Q: The target is the ribosomal silencing factor RsfS from Bacillota.

Target sequence: MLTPREIADTAVKTLDAKQAKDIKLLHTTDLTVLADYFIICTATSSTHVKTLTDEVDKALSELGEPPLRREGYRGGGWILLDFGCVIVHIFQQDMREFYNLEHLWSDAEEISLSALPGPTA

Starting binder sequence: SSIPYRMYEALVAKIAKKFGVSPEELEEVIEEIAEEVLEELEEDLEDEEFLDMAKFYAAVFIEILMMRYGGSPKENKEKAKKRLKKIIKRIKKQ

The predicted pose of the binder on its target:
Amino acid sequence: MLTPREIADTAVKTLDAKQAKDIKLLHTTDLTVLADYFIICTATSSTHVKTLTDEVDKALSELGEPPLRREGYRGGGWILLDFGCVIVHIFQQDMREFYNLEHLWSDAEEISLSALPGPTA
Amino acid sequence: SSIPYRMYEALVAKIAKKFGVSPEELEEVIEEIAEEVLEELEEDLEDEEFLDMAKFYAAVFIEILMMRYGGSPKENKEKAKKRLKKIIKRIKKQ
Repeated sequence: MLTPREIADTAVKTLDAKQAKDIKLLHTTDLTVLADYFIICTATSSTHVKTLTDEVDKALSELGEPPLRREGYRGGGWILLDFGCVIVHIFQQDMREFYNLEHLWSDAEEISLSALPGPTA
Repeated sequence: SSIPYRMYEALVAKIAKKFGVSPEELEEVIEEIAEEVLEELEEDLEDEEFLDMAKFYAAVFIEILMMRYGGSPKENKEKAKKRLKKIIKRIKKQ
């Protein structure tokens, strides 16, 4: 069973490997009861949104941590993957800018992607 | 239902449990915040998706304010309205 941080790290690595843009990893444990981590990224098309979603789902499912739910928004410009302690938001750019979720928790620590454990794999 | 609405529902339930407040009272205050801000900014209250977004953002701000300053949802209403106005104005500039 993975820790919340290990789930988040796996999701970020998968998104990066599949060319997601502008990946943000926010540590929110002390700011909201919704999750310990939020991950926000940009896809370049609705097809890319689906690919990123499927690859993150697959990577974590293979590690025994399938998402609790997958939710899509009309038009395919936004998908949410809910792992309980980690919530992953995959947006097309216009939807990301419109909803501006990262501003809601502007006080959250943004975890540097260069500091992620496990680059030895 | 919309992603903002589902996040709103989840957050309200968790806030109510965390702070020991009535879910119904919490929902009433959040709805007041969202509706009053949208009216003050001349936004369409019948735009269900925008209202759902405003409710979710208001719930986020209420949680933050109750953690920082204590007090009830009602006691934090005006501070939450101020924060919601700022973010909605920012979104409308886009």

A: All structures and outcomes discussed here are computed predictions, plausible but untested by experiment.

Q: What does F56Y+F61Y do to the starting binder?

A: The modelled interface improves greatly, and this candidate becomes the incumbent. Both helix 3 rings still lie against target L104, though position 56 gives up target L34 and W105. Nearby, binder Y57 gains target L101 and binder I64 gains target L31. Neither new hydroxyl shows a hydrogen bond to the target, so the benefit may come from resettled packing. It cannot be assigned to either mutation alone.

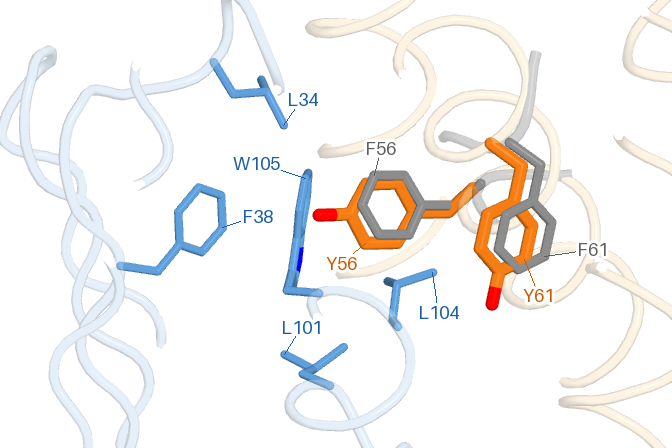
F56Y+F61Y near target L34, L104 and W105, with old side chains gray, new ones orange and target residues blue. Here and below, any dashes link polar atoms that lie close in one sampled model; the description keeps to bonds found in a majority of the models.

Q: How does K14I+M67K fare?

A: Predicted binding is much weaker, so the incumbent stays. Binder K14 ordinarily rests on target V33, and binder M67 on target D30 and L31. The candidate cannot be placed reliably, leaving its new contacts unknown. A lysine may suit the surface of target L31 less well than methionine does, but either mutation could be responsible.

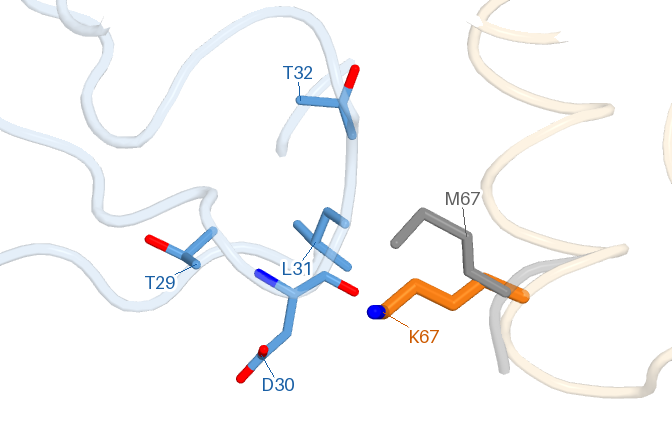
M67K overlaid on the incumbent's pose, beside target D30 and L31.

Q: What about I3P, in helix 1?

A: It is predicted to be very harmful and is dropped. Binder I3 sits against target E71, Y73, W78 and L80. Proline keeps most of that patch but exchanges E71 for G72, and farther away binder R83 loses its salt bridge to target D107. The compact ring may fill the site poorly or alter how the helix begins.

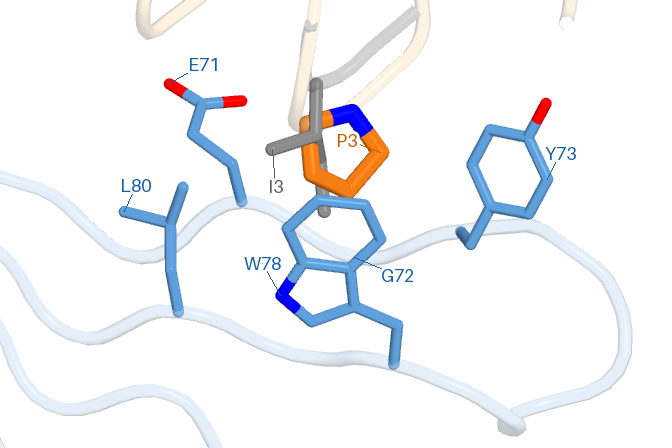
I3P among target E71, G72, Y73, W78 and L80.

Q: And F50Y?

A: Predicted binding is stronger, making this the new incumbent. Either ring at this helix 3 position leans on target F98, and the only other change is that binder K18 leaves target V33. Tyrosine preserves the aromatic pairing, but the contacts do not explain its advantage.

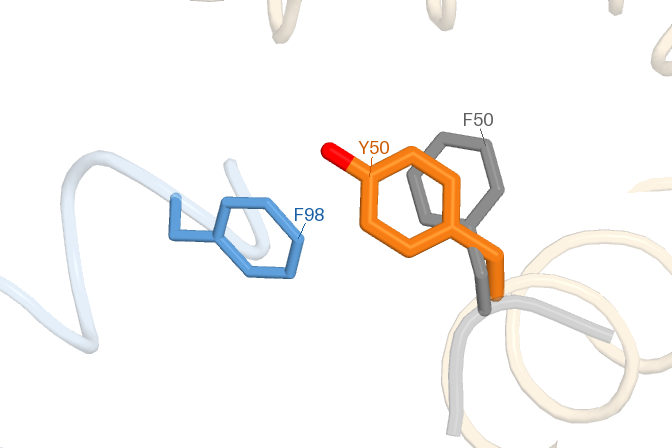
F50Y next to target F98.

Q: What happens with I3F+R90E?

A: The modelled interface deteriorates sharply, and neither mutation is kept. Binder F3 touches target Y99 in place of the patch around W78 and L80, which suggests that the ring does not fit where isoleucine does. In helix 4, binder R90 lies against target H103, whereas E90 only grazes it. Both losses may contribute.

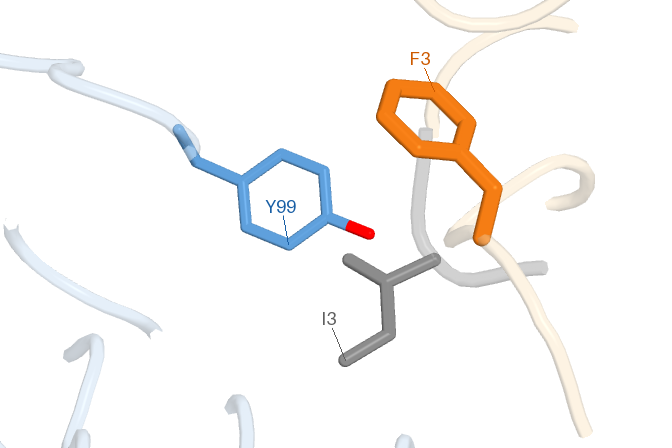
I3F near target Y99, with the old binder overlaid on the new pose.

Q: How does A10W+Y56W compare with the incumbent?

A: Its predicted binding is weaker, and it is set aside. Binder A10 only brushes target L34, while W10 reaches target R69, L80 and I87 and hydrogen-bonds to D82. Position 56 moves from target L34 and L104 to W78 and L101. The whole pose shifts, and binder I3 loses target E71 and L80. The bulky rings seem to win their contacts at the expense of existing ones.

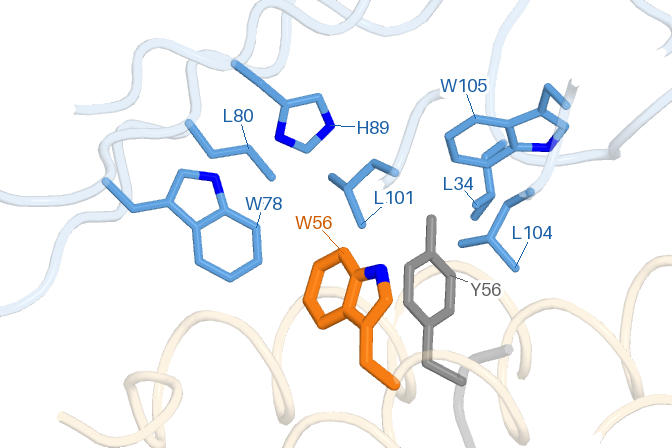
Y56W amid target L34, W78, L101 and L104.

Q: What is the effect of K55L?

A: It is predicted to be harmless but offers no gain, so K55 stays. Neither lysine nor leucine makes a lasting contact with the target from this helix 3 position, which probably explains why removing the charge matters so little.

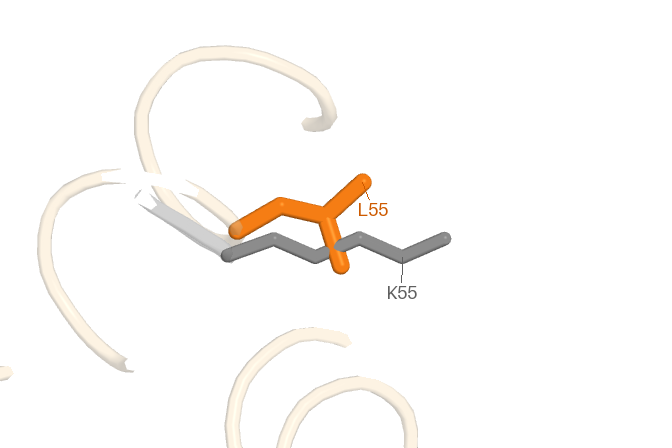
K55L, with no target residue near enough to draw.

Q: And I3L+R83H?

A: Predicted binding is far weaker, and the incumbent stands. Leucine at binder position 3 keeps target E71, Y73 and W78 but misses L80, perhaps because it branches differently from isoleucine. In helix 4, the shorter, mostly neutral H83 cannot replace the salt bridge from R83 to target D107. The effects of the lost packing and the lost charge pair cannot be separated here.

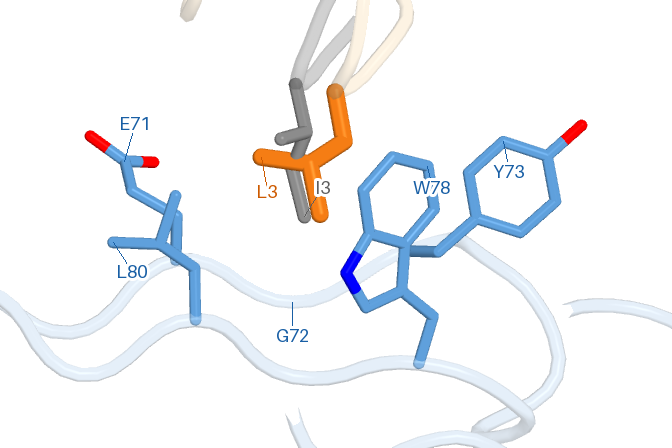
I3L beside target E71, Y73, W78 and L80.

Q: What does E49I do?

A: The modelled interface improves, and I49 joins the incumbent. This helix 3 position trades a salt bridge with target R74 for packing against target F98, which binder Y50 also touches. Binder K18 returns to target V33 as well. Covering more of an aromatic ring is plausibly worth more here than a charge pair that competes with water.

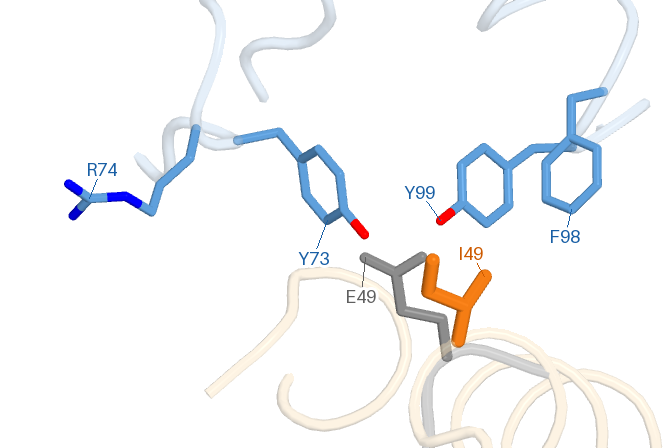
E49I with target Y73, R74, F98 and Y99.

Q: How about R6M+I64E?

A: The pair is predicted to be harmful and is not carried forward. Binder M6 lies along target R69, E71 and L80, but cannot form the salt bridge that R6 makes with E71. Binder position 64, previously in light contact with target L31 and D107, now puts a negative charge near that aspartate. Binder R83 also loses its bridge to D107. Poorer charge matching is a likely cause, at either site or both.

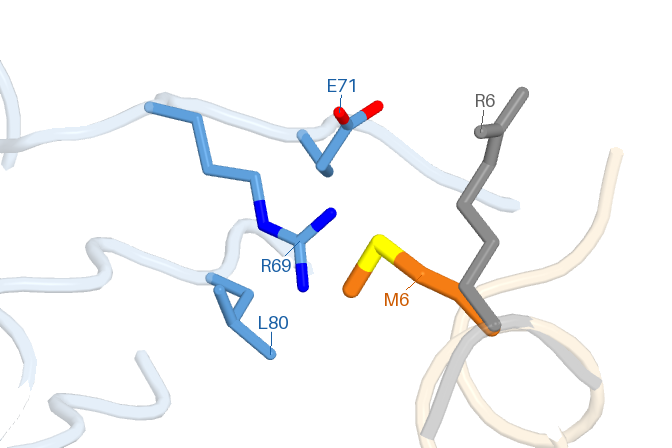
R6M near target R69, E71 and L80.

Q: What comes of Y56H+Y61S?

A: The modelled interface deteriorates severely, so both tyrosines stay. In the incumbent they cover target L104, with Y56 also reaching target L34. The candidate has no dependable pose from which to read contacts. Smaller, more polar side chains presumably cover these leucines poorly, though each mutation's share is unknown.

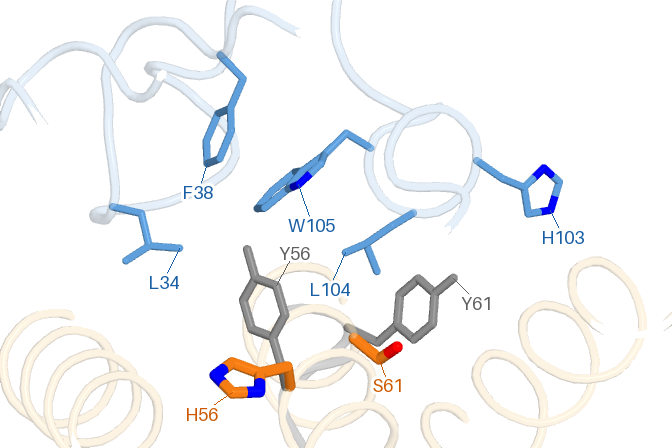
Y56H+Y61S overlaid on the incumbent's pose, near target L34, L104 and W105.

Q: And E63N+R90I?

A: This pair is predicted to be helpful, and the candidate takes over as incumbent. Binder N63 keeps the glutamate's hydrogen bonds to target T32 and the backbone of V33, while binder I90 rests on target H103 as arginine does. New hydrogen bonds appear elsewhere, from binder K14 to the backbone of target L34 and from binder Q94 to target N100, although binder Y56 leaves target L104. Those bonds may account for the gain, but neither mutation can take sole credit.

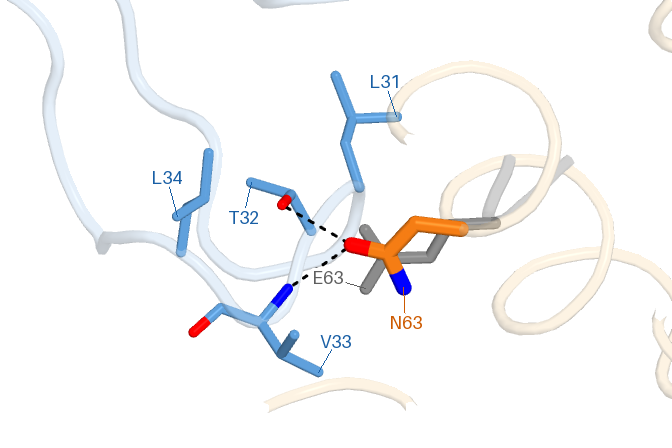
E63N against target L31, T32, V33 and L34.

Q: What does N63D do at the same position?

A: Predicted binding is essentially unchanged, and the incumbent keeps N63. Aspartate also hydrogen-bonds to target T32 and the backbone of V33. Since glutamate, asparagine and aspartate all make these bonds, an oxygen that can accept them seems to matter more than charge.

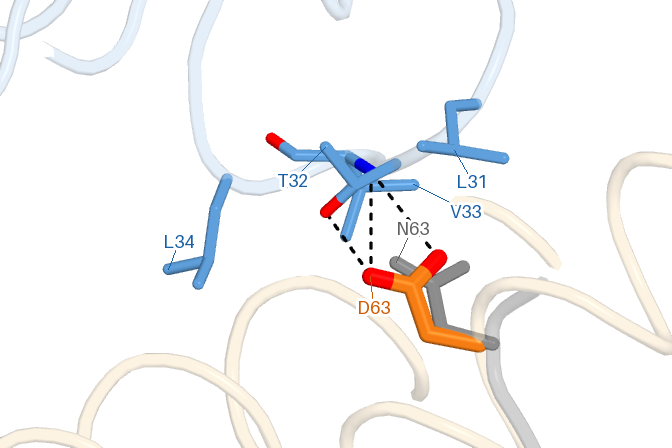
N63D beside the target loop from L31 to L34.

Q: How does M7W turn out?

A: The modelled interface deteriorates, so methionine is retained. From helix 1, binder M7 touches target L34 and L80. Tryptophan keeps both and adds target F38, I87 and H89, but binder I3 loses target E71, G72 and L80. The large ring may be prying its neighbor out of place, a cost that the extra contacts do not repay.

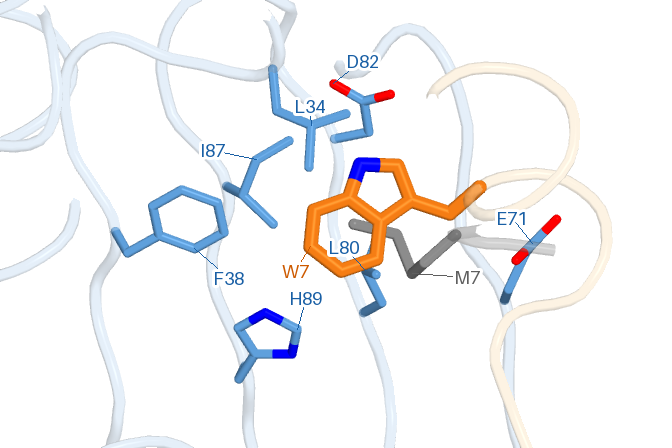
M7W among target L34, F38, L80, I87 and H89.

Q: What about S2Q+I64V?

A: The modelled interface holds about level, and the incumbent is unchanged. Binder position 2, in the opening loop, has no persistent target partner as serine or glutamine. Valine at 64 touches target L31 just as isoleucine does, so a slightly smaller hydrophobic side chain appears adequate there.

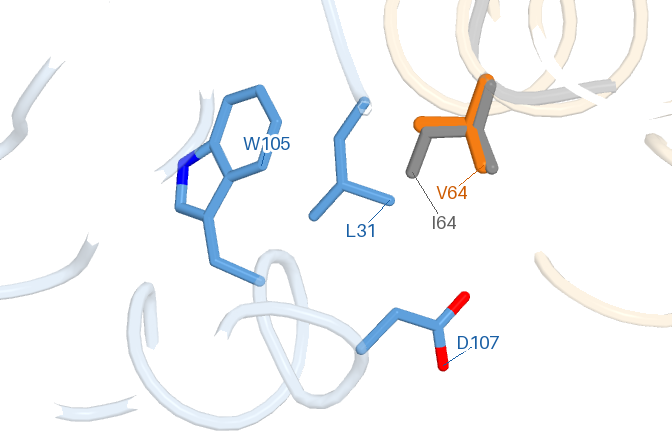
I64V with target L31, W105 and D107.

Q: And M7P?

A: It is predicted to be highly harmful and is discarded. No trustworthy placement emerges to show what replaces the methionine's contacts with target L34 and L80. Proline lacks both methionine's reach and the backbone hydrogen that a helix uses for bonding, so it may distort helix 1 as well as remove packing.

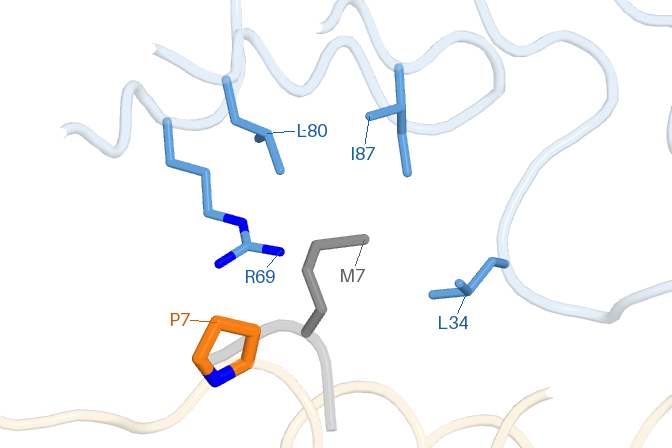
M7P overlaid on the incumbent's pose, near target L34 and L80.

Q: What happens with N63A+M67T?

A: Much weaker predicted binding leaves the incumbent in place. The candidate's pose is too uncertain to describe. Alanine's side chain cannot make the hydrogen bonds from binder N63 to target T32 and V33, and threonine is probably too short to follow binder M67 onto target D30 and L31. Together they may release this target loop, though neither mutation is examined alone.

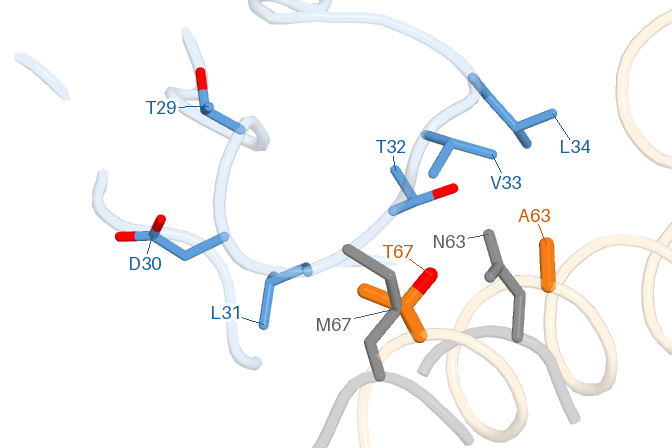
N63A+M67T overlaid on the incumbent's pose, along target T29 to L34.

Q: Which design comes out best overall?

A: The incumbent carrying E49I+F50Y+F56Y+F61Y+E63N+R90I. Its interface is modelled with confidence, and its predicted binding is far stronger than the starting binder's.

Final binder sequence: SSIPYRMYEALVAKIAKKFGVSPEELEEVIEEIAEEVLEELEEDLEDEIYLDMAKYYAAVYINILMMRYGGSPKENKEKAKKRLKKIIKIIKKQ

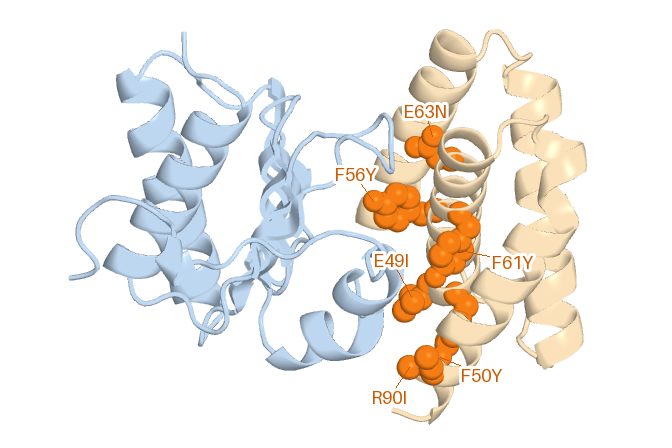
The final complex, with the target pale blue, the binder pale orange and side chains that differ from the start as orange spheres.

Q: What does this target want from a binder?

A: The predictions favor closely fitted hydrophobic packing, supported by hydrogen bonds and salt bridges. On binder helix 1, that means isoleucine at 3 against target W78 and L80, and flexible methionine at 7 against target L34 and L80. On helix 3, they favor hydrophobic I49 and aromatic Y50 on target F98, with tyrosines at 56, 57 and 61 covering target L34, L101 and L104 between them. Binder I87 and I90 extend the packing to target H103.

Along the target loop from D30 to V33, the favored arrangement is a hydrogen-bond acceptor at binder position 63, either asparagine or aspartate, with nonpolar side chains at 64 and 67. The target's acidic residues pair with arginines: E71 with binder R6, and D107 with binder R68 and R83. Binder positions 2 and 55 appear tolerant.

The predictions argue against proline at binder positions 3 and 7, and against tryptophans that add contacts while unseating I3. With less certainty, because the mutations come in pairs, they also disfavor leucine or phenylalanine at 3, smaller polar residues at 56 and 61, replacing M67, and negative charge near target D107.